# Nanobody variants against ferrous iron transport protein A

The target was bacterial ferrous iron transport protein A: MAPIPLSEAPLHRPVIVAGYAGEDFAIERFRELGFTLGTVLVVRRRAPLGGSFEVECRGLRIGVRAEEAATIYVLIPNGNGSH

Starting nanobody, numbered sequentially along the chain: QVQLVESGGGLVQAGDSLRLSCAASGRTSSLYRMAWFRQAPGKEREFVAAIYWKSGRTYYADSVRGRFTISKDNAKNTVNLRMNSLKSEDTAIYYCAADPVRYAYGLENPDFYQYWGQGTQVTVSS

The two are predicted to dock like this:
């Protein structure tokens, strides 16, 4: 199954961090936030104007800008959503 | 935003050598890794070799290790595949593929590559 940007992930569906397309400093920021390869994320909210996302990681809700969310790539697990 | 063009395919005899080239154009500065895949009639597209753009690290499918060599020319944005000791089972369409996303896996999975060439035929007669 092809990876997609986090900014395109469906709400309330678990996704798995697969890769990064951004600059080195942006990648390091993702790692500091805990968005490391293999980590499960869930997008809980998109701001009404689309500028930011609320992403759940290990039970914590973390704000992510839309341009950041477009540079991290995730996989949607086949056939077994947690919702 | 990246175009890939393969060249160098042809008809050769078993035991011969052949060199394929893949020229990349467009927004090539963002590329992370490039690979060769091949597809024989009636078979799935199969990984052959890959090279990471920054580190130059290379990987090979077991079926070609020791016979094929992948290399890059950063100045020309070209990736080459030198194929030695060709066998009839190497007959296939060879595809160049490239991707800008820094994945930790999926190296051998075609779904992890965004850009593809049109392919070049290699036929090895016995």
């Amino acid at each position: 199954m092809a990876p997609i940007p986090l900014s395109e992930a469906p709400l309330h569906r678990p996704v798995i961090v697969a890769g990064y397309a951004g600059e080195d400093f942006a990648i390091e920021r993702f790692r500091e936030l805990g968005f490391t390869l293999g980590t499960v994320l869930v997008v809980r909210r998109r701001a009404p104007l689309g500028g930011s996302f609320e992403v759940e990681c290990r039970g914590l809700r973390i704000g992510v800008r839309a341009e950041e969310a477009a540079t991290i790539y995730v996989l949607i697990p086949n056939g077994n959503g947690s919702h | 935003q990246v175009q890939l063009v393969e060249s160098g395919g042809g008809l050769v005899q078993a035991g011969d050598s052949l060199r394929l080239s893949c020229a990349a154009s467009g927004r090539t500065s963002s590329l992370y890794r490039m690979a060769w895949f091949r597809q024989a009639p009636g078979k799935e597209r199969e990984f052959v070799a890959a090279i990471y753009w920054k580190s130059g690290r290379t990987y090979y499918a077991d079926s070609v290790r020791g016979r094929f060599t992948i290399s890059k020319d950063n100045a020309k944005n070209t990736v080459n595949l030198r194929m030695n000791s060709l066998k009839s089972e190497d007959t296939a369409i060879y595809y160049c593929a490239a991707d800008p996303v820094r994945y930790a896996y999926g190296l051998e999975n075609p779904d992890f590559y965004q850009y593809w060439g049109q392919g070049t035929q290699v036929t090895v007669s016995s």

All structures were computed, and every statement about binding rests on a prediction, not a measurement.

## p.Ala104Glu + p.Asp111Leu

Both changes lay in the nanobody's CDR3 loop. Ala104 rested against target Leu37, while Asp111 touched target Met1 and Ala2 and hydrogen-bonded to the Met1 backbone. Together, the changes were predicted to be beneficial, and this variant became the current lead.

Glu104 still met Leu37, and Leu111 kept both neighbours but lost the hydrogen bond. Leucine may suit these nonpolar side chains better than a carboxylate does, though neither change could be credited separately.

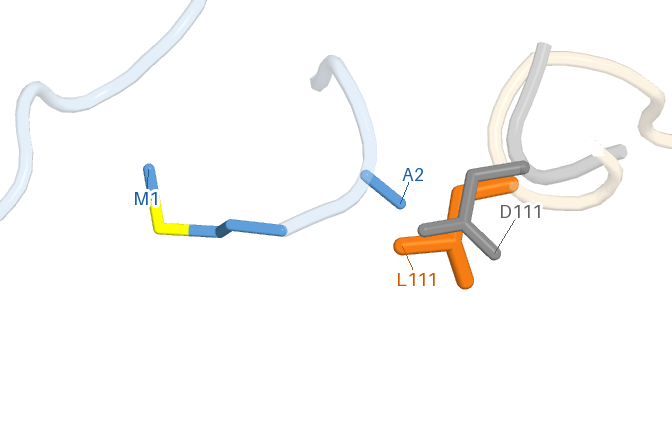
The p.Asp111Leu change beside target Met1 and Ala2, with the old side chain gray, the new one orange and target residues blue. Here and below, any dashes link polar atoms that lie close in one sampled model; the discussion ignores those that don't recur across predictions.

## p.Gln114Asn

In the current lead, Gln114 of CDR3 formed a hydrogen bond with Tyr73, on a target strand. Shortening it to asparagine made the modelled interaction much weaker. No reliable complex emerged, so the cause was uncertain, but an amide one carbon shorter may have fallen short of Tyr73.

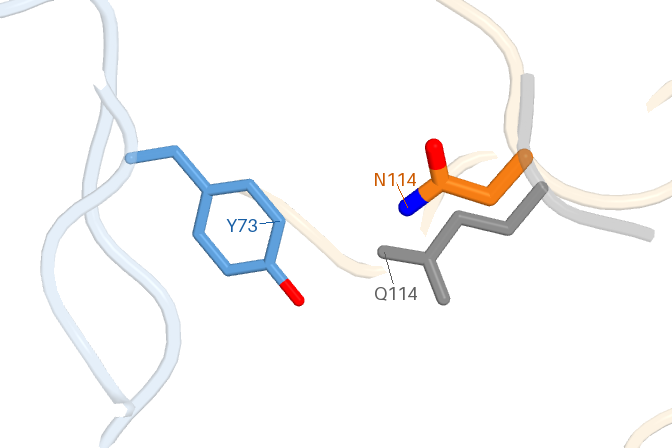
The p.Gln114Asn change with target Tyr73.

## p.Tyr105Arg

Tyr105 in CDR3 lay against the target's strand residues Ala18 and Leu75. With arginine there, computed binding went up, and the change was carried forward.

Arg105 retained only Leu75, while the nanobody's Tyr103 gained a contact with target Tyr73. Arginine's flexible stem can cover a leucine and may have let the loop settle differently. No salt bridge appeared to account for the gain.

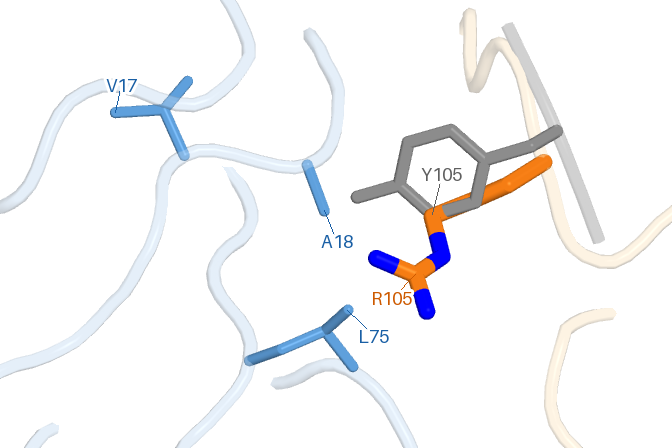
The p.Tyr105Arg change with target Val17, Ala18 and Leu75.

## p.Gln114Tyr

Gln114, still hydrogen-bonded to target Tyr73, was next replaced by an aromatic residue. This was predicted to be severely damaging, and the nanobody could not be placed with confidence. Since a shorter amide had also fared poorly, glutamine's length and flexibility may both have mattered.

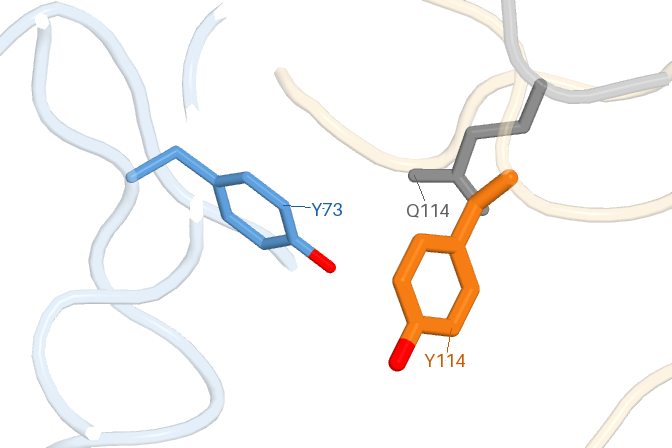
The p.Gln114Tyr change with target Tyr73.

## p.Leu111Val

By this stage the nanobody's Leu111 touched only Ala2, at the target's N-terminus. Valine was expected to hurt and was not kept. It still reached Ala2, but its shorter, β-branched side chain perhaps covered that residue less well.

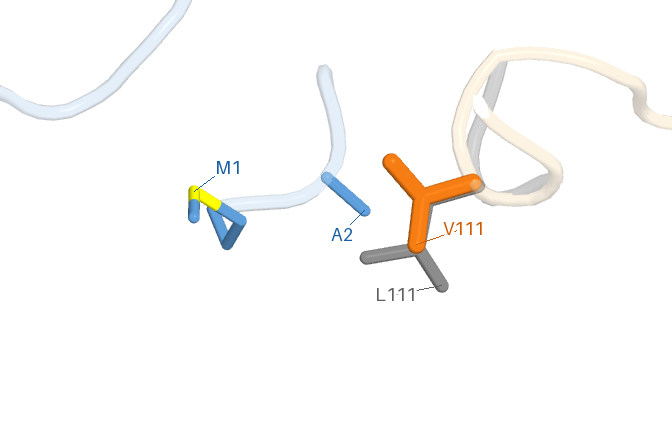
The p.Leu111Val change beside target Met1 and Ala2.

## p.Arg102Met + p.Tyr103Phe

Arg102 in CDR3 made a backbone-to-backbone hydrogen bond with target Tyr20 and another bond to the Gly22 backbone. On a target helix, it formed a salt bridge with Asp24 and leaned on Ile27. Neighbouring Tyr103 covered target Pro3, Ala18, Gly19 and Tyr73. Computed binding went down sharply for the pair.

Met102 preserved the Tyr20 and Ile27 interactions but lost Gly22 and Asp24, whereas Phe103 kept all the tyrosine's partners. Elsewhere, Leu111 gained target Met1 and Gln114 lost its bond to Tyr73. Removing arginine's charged head was the likeliest cause, although the missing tyrosine hydroxyl could have contributed.

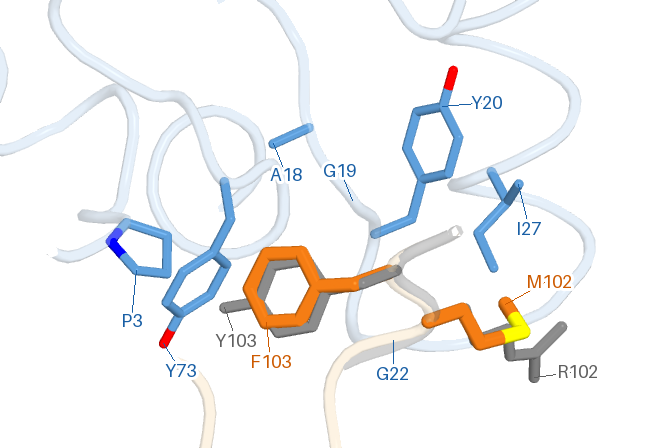
The p.Arg102Met + p.Tyr103Phe changes with target Pro3, Ala18, Gly19, Tyr20, Gly22, Ile27 and Tyr73.

## p.Pro100Thr + p.Arg102Leu

Pro100 in CDR3 only grazed target Tyr20, while Arg102 engaged Tyr20, Gly22, Asp24 and Ile27. The combination was predicted to be strongly deleterious and yielded no dependable binding arrangement. Leucine cannot form a salt bridge, and losing proline may have loosened the loop, but this variant could not separate those effects.

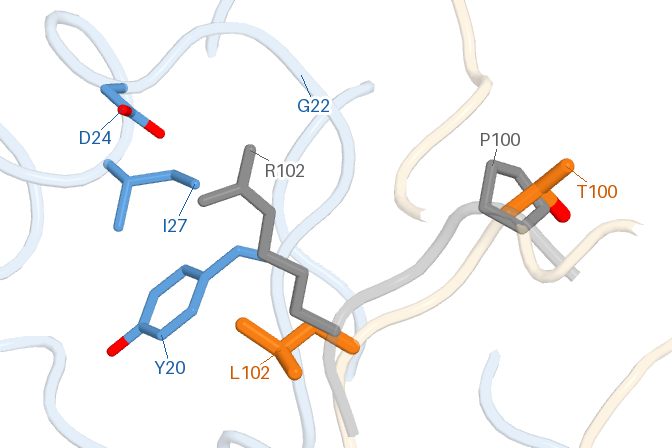
The p.Pro100Thr + p.Arg102Leu changes with target Tyr20, Gly22, Asp24 and Ile27.

## p.Phe112Glu

The ring of Phe112 in CDR3 lay against target Pro3 and Leu75. Glutamate in its place made the modelled interaction far weaker, leaving the complex undefined. A charged group was probably a poor substitute for a broad ring on this nonpolar patch.

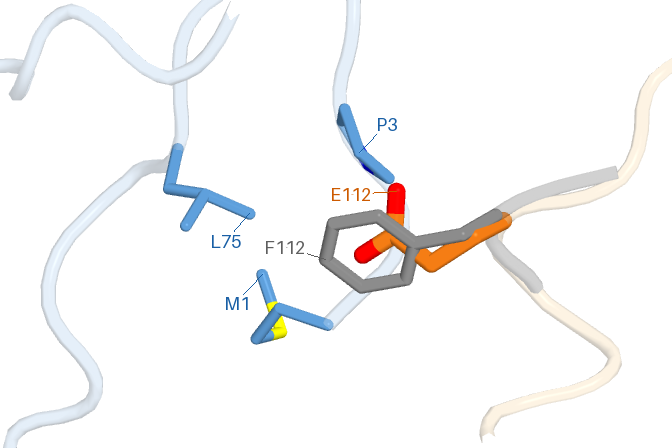
The p.Phe112Glu variant laid onto the earlier design's pose, with target Met1, Pro3 and Leu75.

## p.Leu111Arg

Here the nanobody's Leu111, next to target Ala2, gave way to a long, positively charged residue. Computed binding went down. Arg111 maintained the Ala2 contact but found no partner for its charge, which may explain why leucine was preferred.

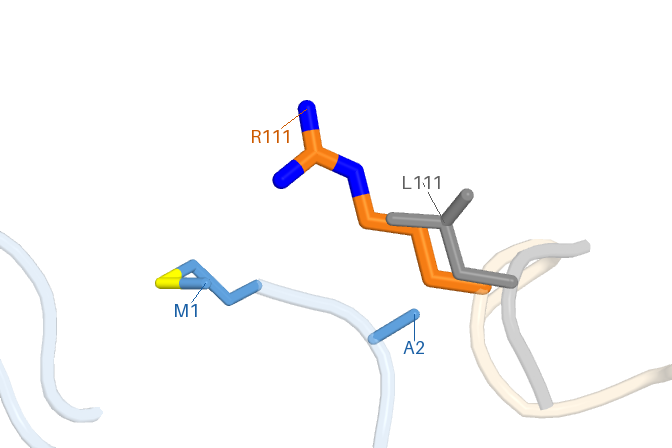
The p.Leu111Arg change beside target Met1 and Ala2.

## p.Leu111Tyr

The same leucine, with its contact to target Ala2, was exchanged for tyrosine. This change was predicted to be deleterious, so Leu111 stayed. Tyr111 reached Met1 as well as Ala2, so the contacts did not explain the loss. Leucine's shape may simply have fitted better.

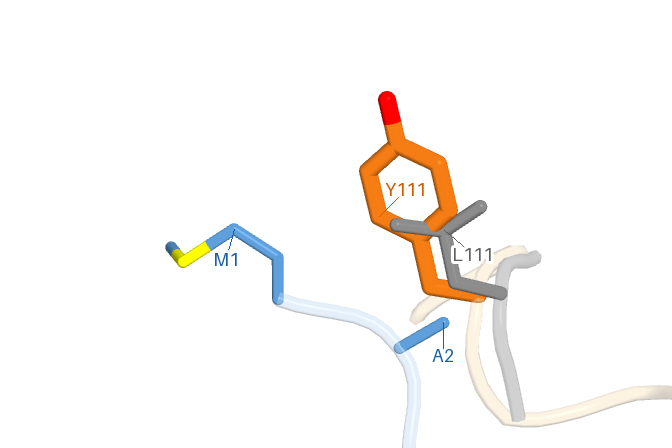
The p.Leu111Tyr change beside target Met1 and Ala2.

## p.Pro100Arg + p.Val101Trp

Beside Pro100, which brushed target Tyr20, Val101 of CDR3 nestled against the strand residues Gly19, Tyr20 and Tyr73. Enlarging both was expected to hurt badly, and no trustworthy complex was obtained. Tryptophan may have crowded the site, or arginine may have reshaped the loop; the blame could not be apportioned.

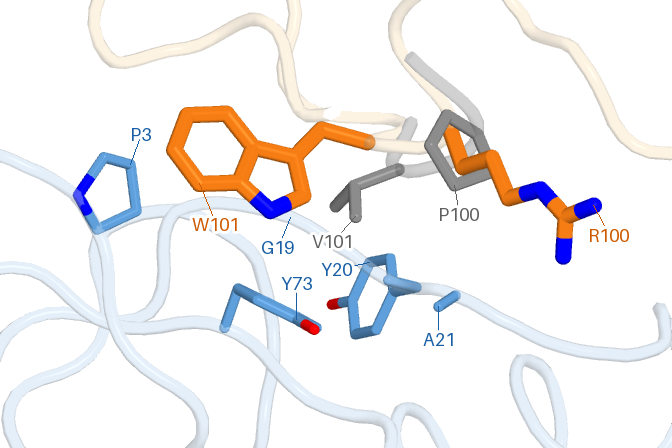
The p.Pro100Arg + p.Val101Trp variant laid onto the earlier design's pose, with target Pro3, Gly19, Tyr20, Ala21 and Tyr73.

## p.Val101Lys

Lysine alone then replaced Val101 at its site against target Gly19, Tyr20 and Tyr73. Computed binding fell steeply, and the nanobody's position became uncertain. A long, charged side chain probably fitted poorly where a compact hydrophobic one had sat close to the strand.

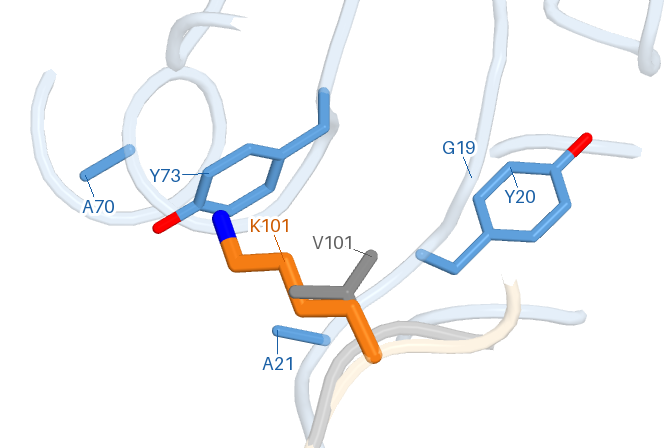
The p.Val101Lys variant laid onto the earlier design's pose, with target Gly19, Tyr20, Ala21, Ala70 and Tyr73.

## p.Glu104Asp

The nanobody's Glu104 touched Leu37 in a target loop. Trimming it by one carbon was predicted to be advantageous, and this variant took over as the current lead.

Asp104 stayed against Leu37 and added a backbone-to-backbone hydrogen bond with target Ala18. With the charge unchanged, the shorter side chain plausibly helped the main chain approach the strand. Gln114 lost its bond to Tyr73, suggesting that this bond alone did not explain the earlier sensitivity at position 114.

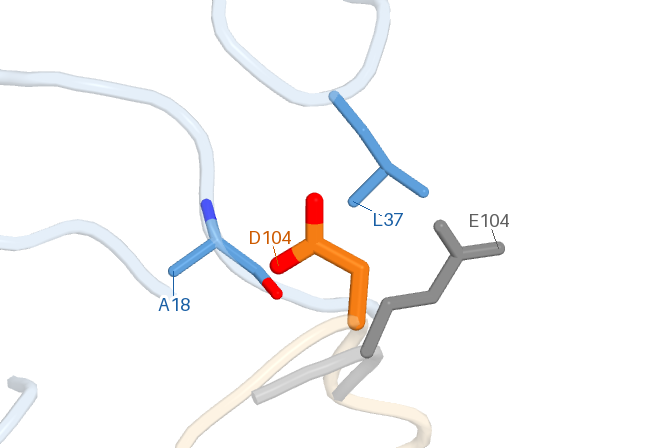
The p.Glu104Asp change with target Ala18 and Leu37.

## p.Tyr103Asp

The nanobody's Tyr103 spanned target Pro3, Ala18, Gly19 and Tyr73. Aspartate was predicted to be highly damaging and gave no credible complex. It presumably left much of this surface uncovered while placing a charge against largely nonpolar neighbours.

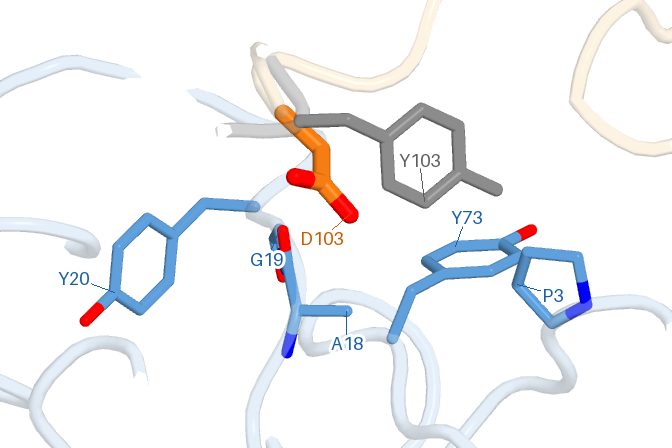
The p.Tyr103Asp change, with the variant laid onto the earlier design's pose, near target Pro3, Ala18, Gly19, Tyr20 and Tyr73.

## p.Arg102Leu

Arg102, the partner of target Tyr20, Gly22, Asp24 and Ile27, was now changed to leucine with Pro100 intact. The modelled interaction became much weaker, with no convincing placement. Leucine was thus enough to cause a large predicted loss without any change to the proline. As with methionine, the likely deficit was the side chain's polar bonding to Gly22 and Asp24.

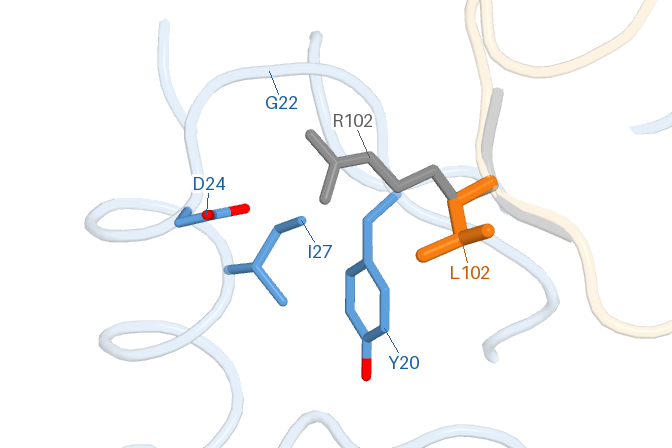
The p.Arg102Leu change with target Tyr20, Gly22, Asp24 and Ile27.

## p.Val101Ile

Isoleucine added one carbon to Val101, which sat against target Gly19, Tyr20 and Tyr73. The change was expected to hurt and was set aside. Ile101 kept all three partners and also reached Ala21. A tight site would account both for this loss and for the larger ones in the lysine and tryptophan variants.

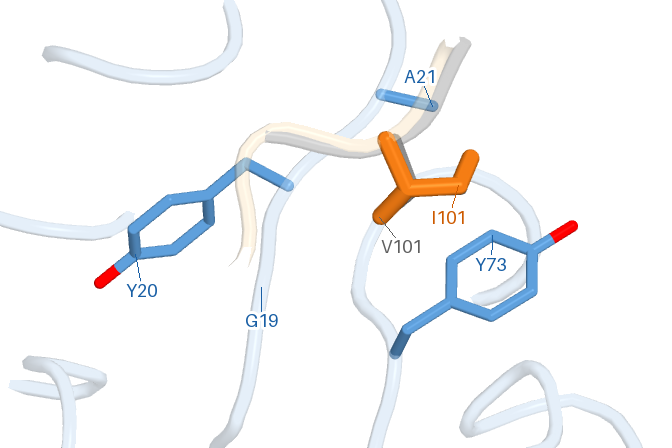
The p.Val101Ile change with target Gly19, Tyr20, Ala21 and Tyr73.

## p.Phe112Leu

Phe112, in contact with target Pro3 and Leu75, was replaced by a smaller hydrophobic residue. Computed binding dropped greatly, and the complex could not be modelled reliably. Taken with the glutamate variant, this suggested that the site needed the ring's size or flatness as well as its nonpolar character.

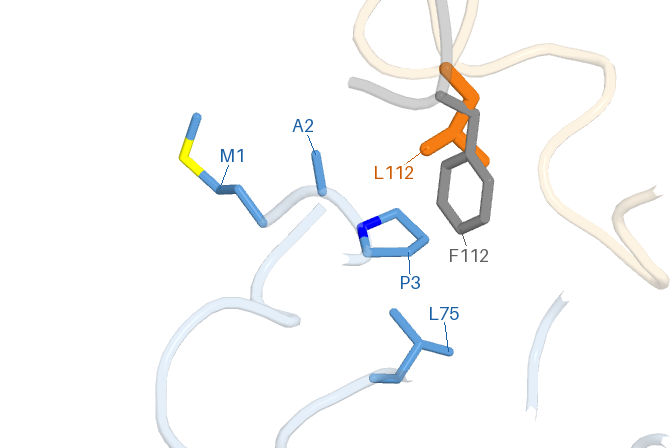
The p.Phe112Leu change with target Met1, Ala2, Pro3 and Leu75.

## p.Tyr103Leu

Leucine was also tried in place of Tyr103, over target Pro3, Ala18, Gly19 and Tyr73. It was predicted to be very deleterious, and no well-defined complex resulted. Neither leucine nor aspartate offers a flat ring, which was probably needed to span these residues.

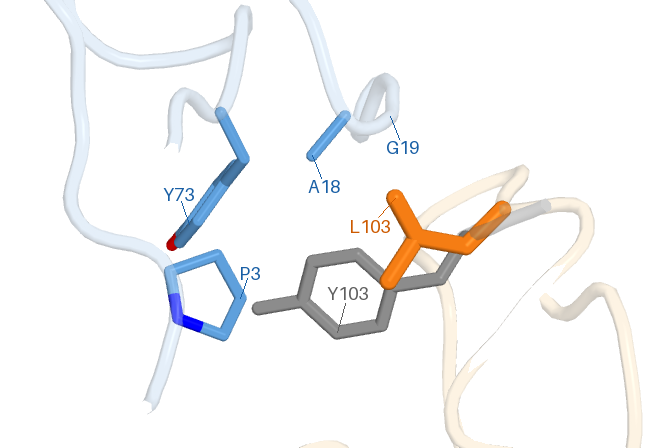
The p.Tyr103Leu change with target Pro3, Ala18, Gly19 and Tyr73.

## The resulting design and the target's preferences

The best design carried p.Ala104Asp + p.Tyr105Arg + p.Asp111Leu relative to the start. Its predicted binding was far stronger, and its interface was modelled with moderate confidence.

Final sequence: QVQLVESGGGLVQAGDSLRLSCAASGRTSSLYRMAWFRQAPGKEREFVAAIYWKSGRTYYADSVRGRFTISKDNAKNTVNLRMNSLKSEDTAIYYCAADPVRYDRGLENPLFYQYWGQGTQVTVSS

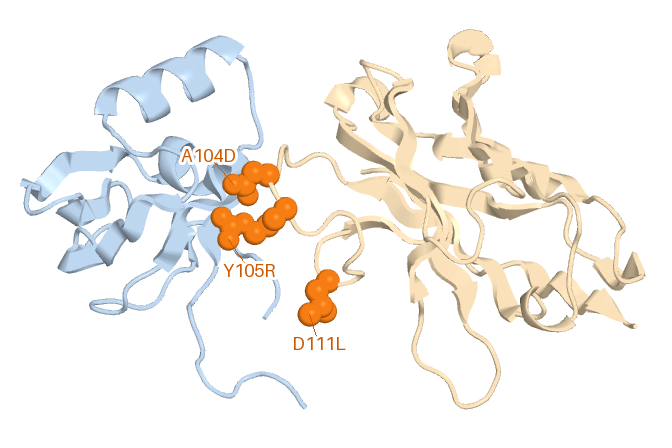
The whole final complex, with the target pale blue, the nanobody pale orange and side chains that differ from the start as orange spheres.

CDR3 carried the interface, and the predictions favored a distinct side chain at each of its contact positions. Compact Val101 suited target Gly19, Tyr20 and Tyr73. Arg102 supplied a positive charge for Asp24 and a hydrogen bond to Gly22. Aromatic rings were favored at Tyr103, across Pro3, Ala18, Gly19 and Tyr73, and at Phe112, against Pro3 and Leu75.

The predicted gains came around that core: short Asp104 beside target Leu37 with its backbone bonded to Ala18, Arg105 against Leu75, and Leu111 at Met1 and Ala2, where it outperformed valine, arginine and tyrosine.

The predictions argued against enlarging position 101, removing the charge at 102, or losing the ring at 103 or 112. They also favored keeping Gln114, for reasons the contacts left unclear. Pro100 was never changed alone, so its role remained open. Extra contacts were a poor guide by themselves, since Ile101 and Tyr111 each touched more of the target yet lowered computed binding.